# Mutating a minibinder against a carboxypeptidase regulatory-like domain protein

Target sequence: MACSSGKKLHSSVPKQGISGKLLFASGNHMPMVGAPPNDPQPLKGTILVYEPTNLSQVTRMGDAPEYTAIHTRQIASVETDSSGTFSIALPPGAYSLFVKRNDHYYANLFDNNNNIALYTVEEGKLTTVKITVSTTAVY

Starting binder sequence: QAAASLAELRALAENGDFQRFRQLFPEGKRFIREESQRRRRENEGDGQYTFDELQEMMREFRRRLEQ

Predicted structure:
């Protein structure tokens, strides 16, 4: 069989879509005296891209910004790398971004119309986002 | 509007029912919009807020009604 041609790889980041970082911030540590605050750390995980999703279109898991079901349509998914970085090409439009947890979904941003984690992709542009998953310390 | 009670407002805030809050309390909806704009002017924001921030704004609206 013929060998595939080599490749150069210049830009793997799309010209249009969403790009960003997924971070994890624990709610608390027991800080030592003089220790600096905890910085959010990169999180390797899955970003789920949905149609615009309103609070009336999800099933909440208790009082936290977590959900057991999302009743709008999933359009795409993308994995973050070891630096927490992700990117995905998308047509112009609006999208709600969720982070997949083991058995549920996380999103903790809401606009004035109860839309969840809503981001807009404009023609020919890359929307940059930062998504931080926060948890409460056990103790 | 004067149609909803403070007890109902408290329950909505505790349950995080922001959509119903905005429907039942038009002045509350206006308050959240204005407070969001004020906070954005003080800090760069995208007009999106966390669950805890929205609950705090609803509680602030309730406190102002109690004055």
């Amino acid at each position: 069989m013929a060998c595939s041609s080599g490749k150069k790889l210049h830009s793997s980041v799309p010209k249009q879509g969403i790009s960003g970082k997924l971070l994890f911030a624990s709610g608390n540590h027991m800080p030592m005296v003089g220790a600096p605050p905890n910085d959010p750390q990169p999180l390797k995980g899955t970003i789920l891209v949905y149609e615009p999703t309103n609070l009336s279109q999800v099933t909440r898991m208790g009082d936290a910004p977590e959900y057991t079901a999302i009743h709008t349509r999933q359009i795409a998914s993308v994995e973050t790398d070891s630096s927490g970085t992700f990117s995905i090409a998308l047509p112009p439009g609006a999208y709600s971004l969720f982070v997949k947890r083991n058995d549920h979904y996380y999103a903790n941003l809401f606009d004035n119309n109860n839309n969840i984690a809503l981001y807009t992709v404009e023609e020919g542009k890359l929307t940059t986002v930062k998504i931080t998953v926060s948890t409460t310390a056990v103790y | 509007q004067a149609a909803a009670s403070l007890a109902e407002l408290r329950a909505l805030a505790e349950n995080g029912d922001f959509q119903r809050f905005r429907q039942l309390f038009p002045e509350g909806k206006r308050f959240i919009r204005e407070e969001s704009q004020r906070r954005r002017r003080e800090n760069e924001g995208d007009g999106q807020y966390t669950f805890d921030e929205l609950q705090e704004m609803m509680r602030e609206f309730r406190r102002r009604l109690e004055q």

The target was a carboxypeptidase regulatory-like domain-containing protein from Chitinophagaceae, and the binder was a 67-residue helical miniprotein. The site consisted mostly of target loops: an asparagine-rich stretch from Asn108 to Ala117, the strand residue Leu118 just beyond it, and a second patch around Leu55 and Arg60. All structures and binding outcomes here were computed, and none was measured.

Each design was made from the best binder up to that point, called the working design, and compared with it. All mutations were in the binder.

## 1. p.Phe18His

Phe18, in helix 2, lightly touched target Leu55 and Asn114. Replacing it with histidine left predicted binding about the same, and the starting binder remained the working design. His18 rested against both residues and hydrogen-bonded to Asn114, but binder Gly16 lost its backbone hydrogen bond to target Arg60. Gain and loss may have cancelled.

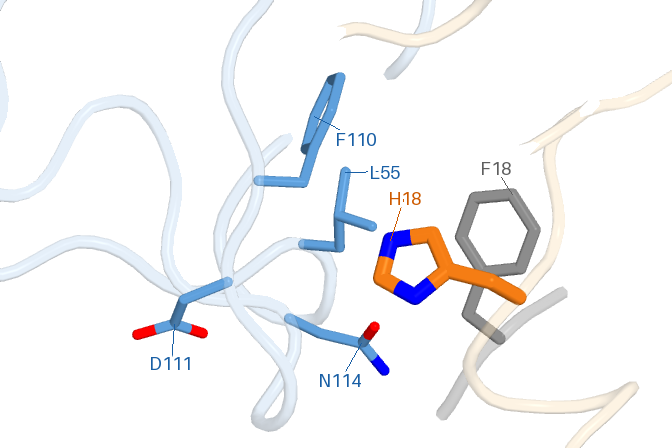
The p.Phe18His mutation, with the old side chain gray, the new one orange, and target Leu55, Phe110, Asp111 and Asn114 blue. Dashes in these pictures mark polar contacts in a single prediction; the text follows the consensus of the predictions, so the two can differ.

## 2. p.Ser36Ala and p.Gln48Ile

Ser36, in helix 3, hydrogen-bonded to target Asn112. Gln48, in the following loop, lay against target Leu109, Phe110 and Asp111 and bonded to the backbone of Leu118. The pair came out behind in the prediction, and the binder could not be placed reliably. Neither new side chain can form hydrogen bonds, a plausible cause, though their effects were not separated.

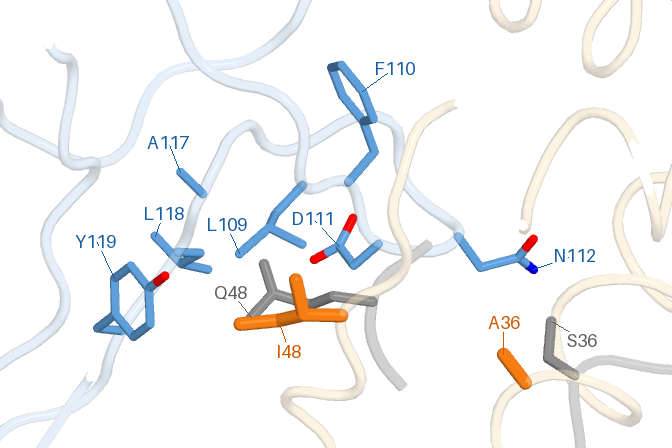
The p.Ser36Ala and p.Gln48Ile mutations, with target residues including Phe110, Asn112 and Leu118.

## 3. p.Ile32His

Ile32, in helix 3, only grazed target Asn112. Predicted binding was weaker with histidine, and no dependable model of the complex emerged. So small a contact hardly explained this; isoleucine may instead have helped the binder's own helices pack.

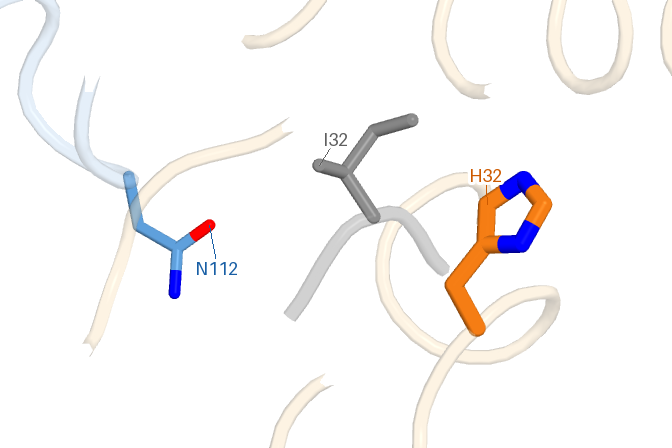
The p.Ile32His variant laid onto the earlier design's pose, beside target Asn112.

## 4. p.Ser36Lys

Ser36, the helix 3 hydrogen-bond partner of target Asn112, became lysine. This design fell behind in the prediction, and its position on the target was uncertain. A long, charged side chain may have fitted poorly where serine had made a short polar contact.

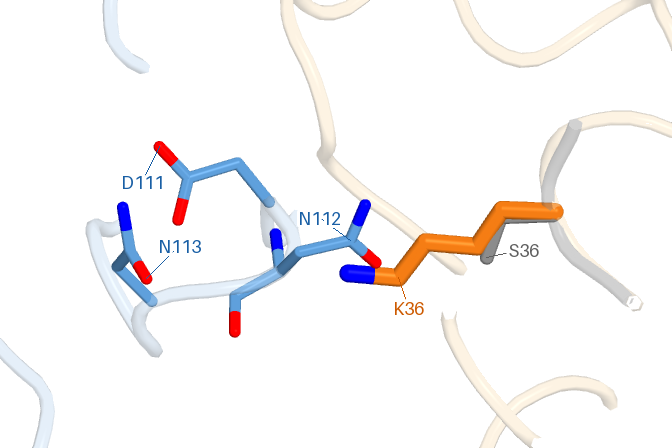
The p.Ser36Lys mutation near target Asp111, Asn112 and Asn113.

## 5. p.Arg22Lys

Arg22, in helix 2, leaned on target Asn112 and hydrogen-bonded to its backbone and to Asn114. With lysine, predicted binding was stronger, and this became the working design.

Lys22 kept both bonds. Binder Phe18 settled against target Leu55 and Phe110, and binder Gln19 against Leu55, although the Gly16 bond to target Arg60 disappeared. Lysine's smaller charged tip probably let helix 2 sit more snugly.

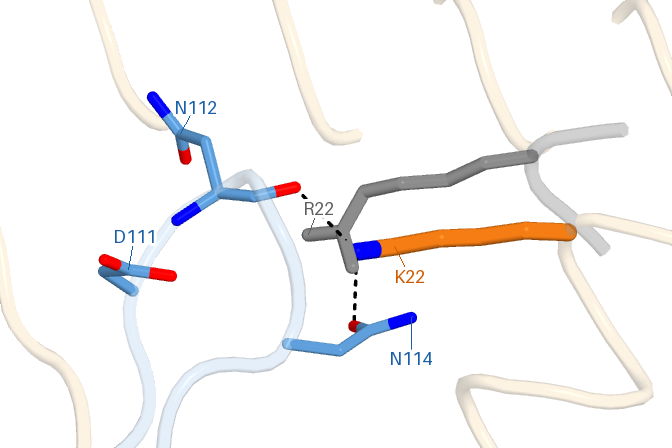
The p.Arg22Lys mutation with target Asp111, Asn112 and Asn114.

## 6. p.Phe18Met and p.Lys22Arg

In helix 2, Phe18 now contacted target Leu55, Phe110 and Asn114, while Lys22 bonded to Asn112 and Asn114. Mutating both weakened predicted binding.

Arg22 kept the bonds, but Met18 missed target Asn114. Binder Arg33 and Tyr49 gained contacts, while Gln48 lost its packing with target Ala117, and binder Leu54 with Phe110. Restoring arginine presumably contributed, but this design could not apportion the loss.

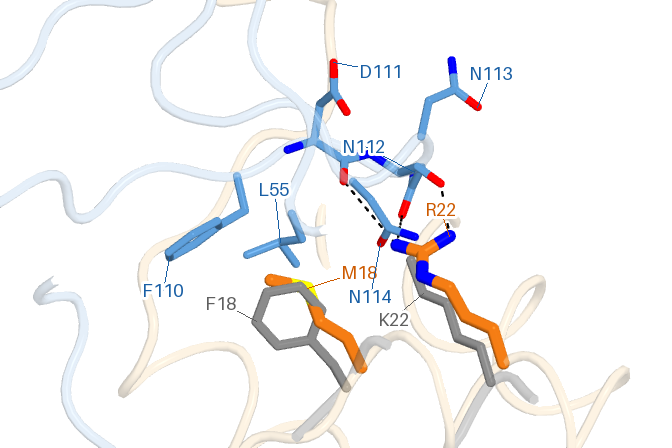
The p.Phe18Met and p.Lys22Arg mutations, with target residues including Leu55, Phe110, Asn112 and Asn114.

## 7. p.Gln19Phe

Gln19, in helix 2, rested on target Leu55. The phenylalanine design came out behind in the prediction. The ring gave up that contact and merely brushed target Ser56, suggesting that a rigid aromatic group could not follow the flexible glutamine's path.

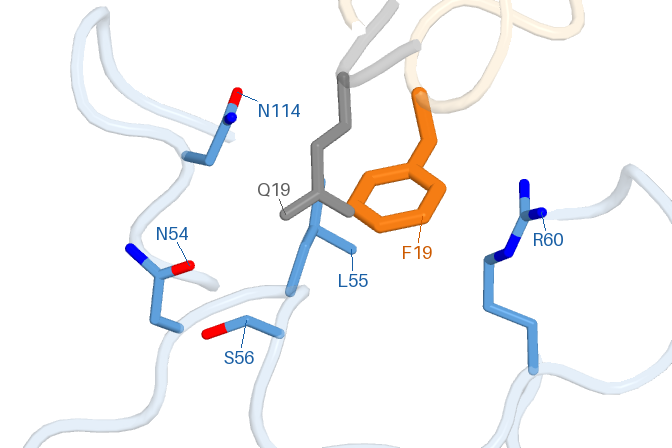
The p.Gln19Phe mutation, with target residues including Leu55, Ser56 and Arg60.

## 8. p.Asn15Asp and p.Arg40Lys

Asn15, in helix 1, skimmed target Arg60 and Asp63, while Arg40, in helix 3, had no lasting target contact. Predicted binding was essentially unchanged, and neither mutation was kept. Asp15 put a negative charge near target Asp63, and binder Gln48 lost its packing with Ala117. Lys40 stayed unengaged. Both positions may have been too peripheral to matter much.

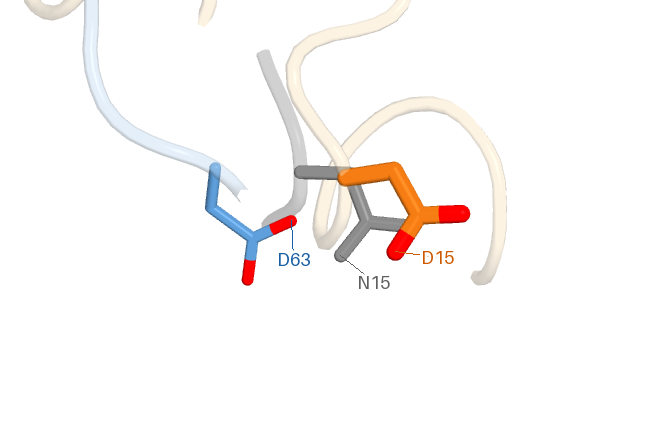
The p.Asn15Asp mutation beside target Asp63.

## 9. p.Lys22Tyr

Lys22 linked helix 2 to the target's Asn112 backbone and to Asn114. Tyrosine made predicted binding weaker. It lay against Asn114 but formed neither hydrogen bond, and a new bond from binder Gln19 to the target's Leu55 backbone apparently did not compensate. This polar spot seemed to suit a flexible, charged donor.

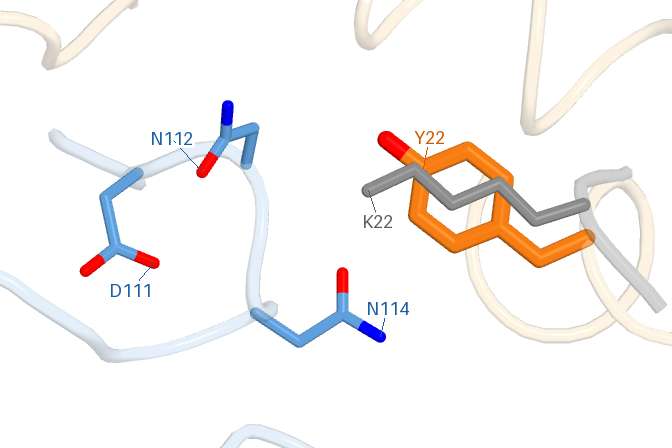
The p.Lys22Tyr mutation with target Asp111, Asn112 and Asn114.

## 10. p.Gly47Asp

Gly47, in the loop between helices 3 and 4, made glancing contact with target Phe110, Asp111 and Asn112. Aspartate came out level in the prediction, so glycine stayed. Asp47 only grazed the first two, perhaps explaining the tolerance. Binder Lys22 gained a bond to the target's Asp111 backbone without evident benefit.

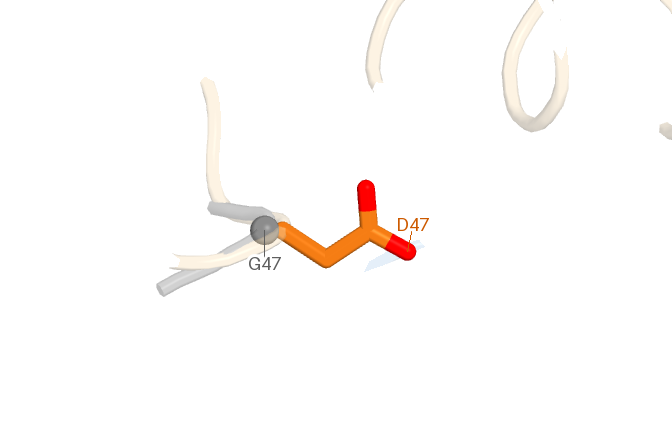
The p.Gly47Asp mutation, with no target residue near enough to draw.

## 11. p.Gln48Asp

The loop residue Gln48 lay along target Leu109, Phe110, Asp111 and Ala117, hydrogen-bonding to the Ala117 and Leu118 backbones. Predicted binding weakened with aspartate.

Asp48 still touched the first three but lost both bonds, while binder Gly16 and Gln19 picked up contacts elsewhere. Aspartate is shorter and lacks glutamine's amide donor, which likely kept it from engaging that stretch of backbone.

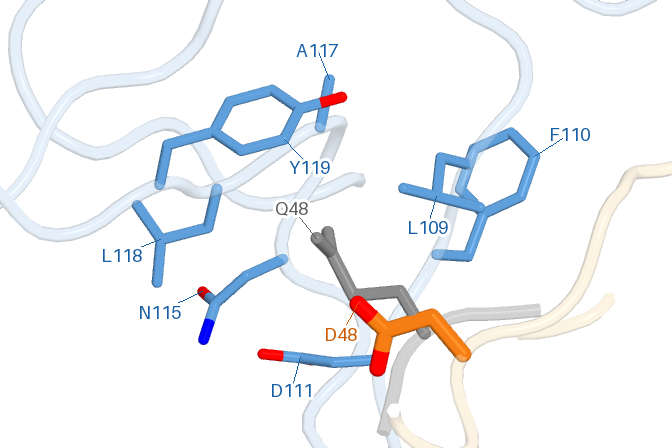
The p.Gln48Asp mutation, with target residues including Asp111, Ala117 and Leu118.

## 12. p.Asn15Leu and p.Tyr49Ile

Asn15 sat at the fringe of target Arg60 and Asp63, and the loop residue Tyr49 paired backbone to backbone with target Phe110. Together the mutations came out behind in the prediction.

Ile49 preserved the pairing, Leu15 brushed target Arg60, and binder Gln19, Lys22 and Lys29 gained packing. These contacts did not explain the decline, and neither mutation was tested alone.

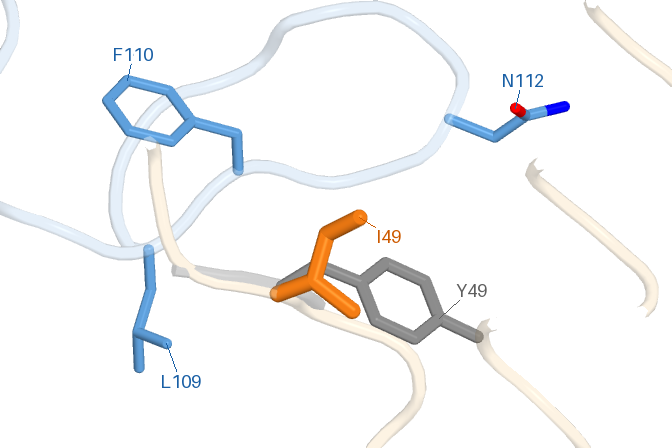
The p.Tyr49Ile mutation with target Leu109, Phe110 and Asn112.

## 13. p.Thr50Val

Thr50, just before helix 4, sat against target Asn108. Valine left predicted binding far weaker, with no trustworthy placement of the binder. The two side chains have similar shapes, pointing to the lost hydroxyl. Threonine often caps the start of a helix, and may have done so here.

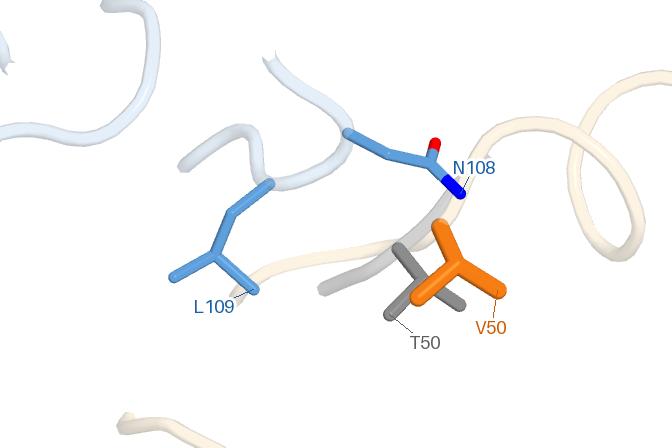
The p.Thr50Val mutation beside target Asn108 and Leu109.

## 14. p.Phe18Met

Phe18, which contacted target Leu55, Phe110 and Asn114, became methionine with no accompanying mutation. The design fell behind in the prediction. Met18 retained only Phe110, suggesting that the broad ring spanned this patch better than a slender chain.

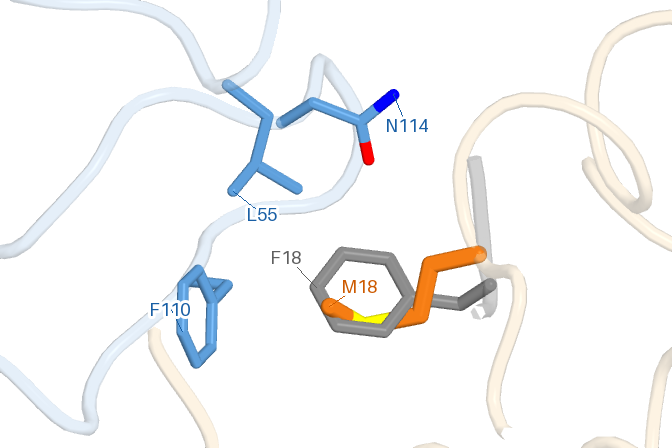
The p.Phe18Met mutation with target Leu55, Phe110 and Asn114.

## 15. p.Phe51Thr

Phe51, at the start of helix 4, pressed against target Asp63 and bonded through its backbone to target Asn108. Threonine came out ahead in the prediction and joined Lys22 in the working design.

Thr51 kept the backbone bond, added a side-chain bond to Asn108, and nestled against target Pro65 and Phe110. Binder Lys22 gained contacts with target Asp111 and Asn112, though binder Asp17 approached the like charge of target Asp63. A small hydroxyl-bearing residue probably suited this partly polar corner better than a ring.

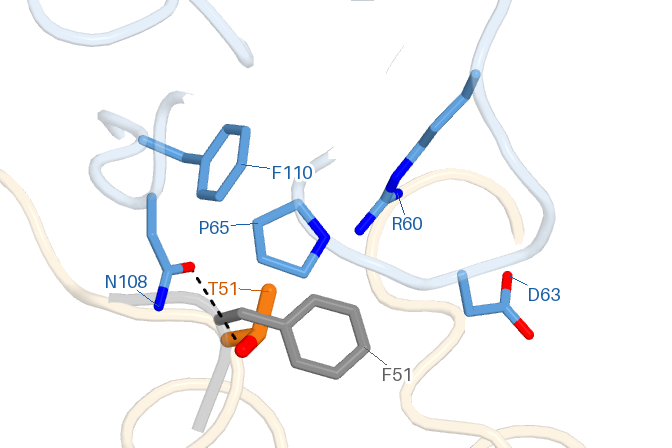
The p.Phe51Thr mutation, with target residues including Asp63, Pro65, Asn108 and Phe110.

## 16. p.Ile32Glu

Ile32 still made only faint contact with target Asn112. With glutamate, predicted binding was much weaker.

The binder shifted, leaving Glu32 without a stable target contact. Binder Phe18 came away from target Leu55 and Phe110, while binder Glu42 formed a salt bridge with target Lys130. As with histidine, a polar replacement may have disturbed the packing that positioned the helices.

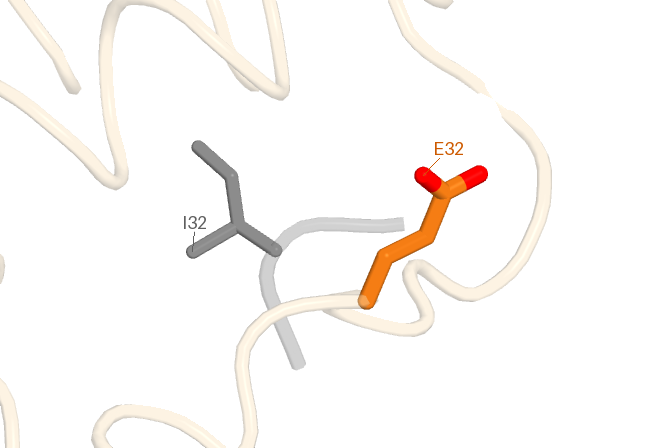
The p.Ile32Glu mutation, with the old binder laid onto the new pose and no target residue close enough to draw.

## 17. p.Tyr49Glu

Tyr49 held target Phe110 through a hydrogen bond between their backbones. The glutamate design came out far behind in the prediction and could not be positioned reliably. Glutamate has the same backbone groups, so the side chain presumably mattered indirectly, perhaps by unsettling the loop or repelling target Asp111.

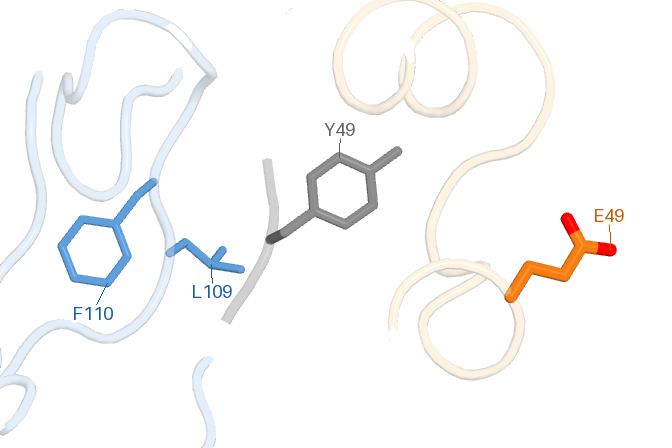
The p.Tyr49Glu variant laid onto the earlier design's pose, with target Leu109 and Phe110.

## 18. p.Asn15Ser and p.Tyr49Leu

Asn15 just reached target Asp63, and Tyr49 had its backbone bond to target Phe110. Predicted binding was far stronger with this pair, and both mutations entered the working design.

Ser15 and Leu49 made the same contacts as their predecessors, and binder Arg33 newly leaned on target Asn112. That scarcely explained so large a gain. Leucine may have supported the loop better than tyrosine, glutamate or the beta-branched isoleucine, but neither mutation could be credited alone.

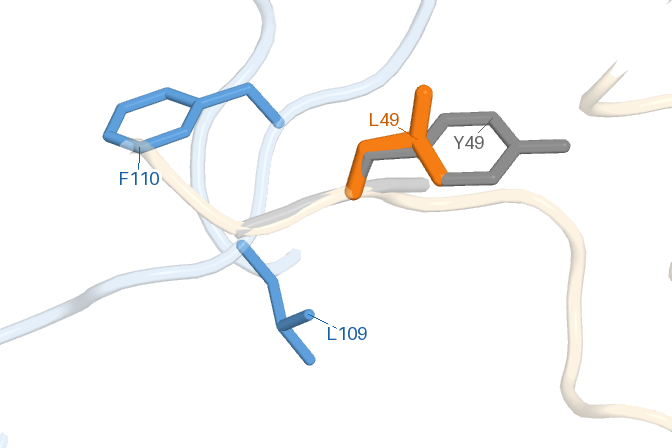
The p.Tyr49Leu mutation beside target Leu109 and Phe110.

## 19. p.Phe18Met

In the updated working design, Phe18 lay against target Leu55 and Phe110. Methionine gave weaker predicted binding and was not kept. Met18 touched both residues, so no lost partner explained the result. The flat, rigid ring may simply have fitted them more closely.

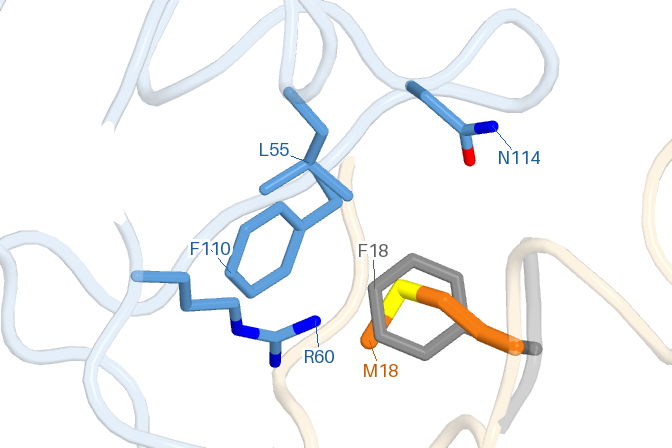
The p.Phe18Met mutation with target Leu55, Arg60, Phe110 and Asn114.

## The final design and what the target favored

Design 18 was the best overall. It carried p.Asn15Ser, p.Arg22Lys, p.Tyr49Leu and p.Phe51Thr, and its predicted binding was far stronger than the starting binder's, with a confidently modelled interface.

Final binder sequence: QAAASLAELRALAESGDFQRFKQLFPEGKRFIREESQRRRRENEGDGQLTTDELQEMMREFRRRLEQ

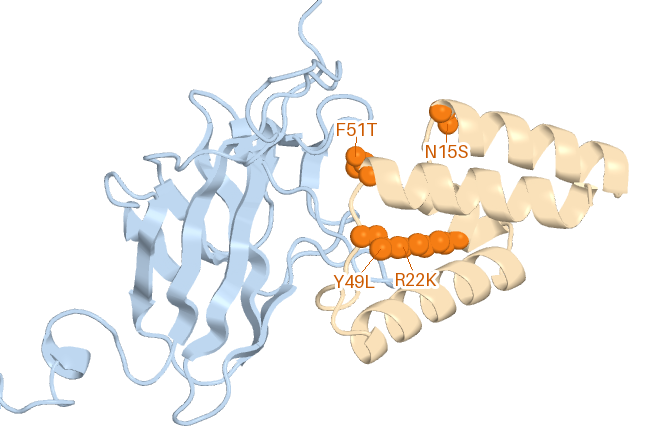
The whole final complex, with the target pale blue, the binder pale orange, and side chains that differ from the start as orange spheres.

The predictions favored an interface carried mainly by two parts of the binder. In positions 48 to 51, they preferred glutamine at 48 to reach the target's Ala117 and Leu118 backbones, and threonines at 50 and 51 beside target Asn108. Position 49 paired its backbone with target Phe110 and did best as leucine, tested only together with Ser15.

In helix 2, they favored a ring at 18 over target Leu55 and Phe110, glutamine at 19 against Leu55, and lysine at 22 donating hydrogen bonds to target Asp111, Asn112 and Asn114. Binder Lys29 and Arg33 added contacts with target Asn112, and binder Leu54 with Phe110.

The predictions disfavored methionine at binder position 18, aromatic replacements at 19 and 22, lysine at 36, acidic residues at 48 and 49, and loss of the hydroxyl at 50. They also favored keeping the hydrophobic Ile32 over either polar replacement, even though it hardly met the target.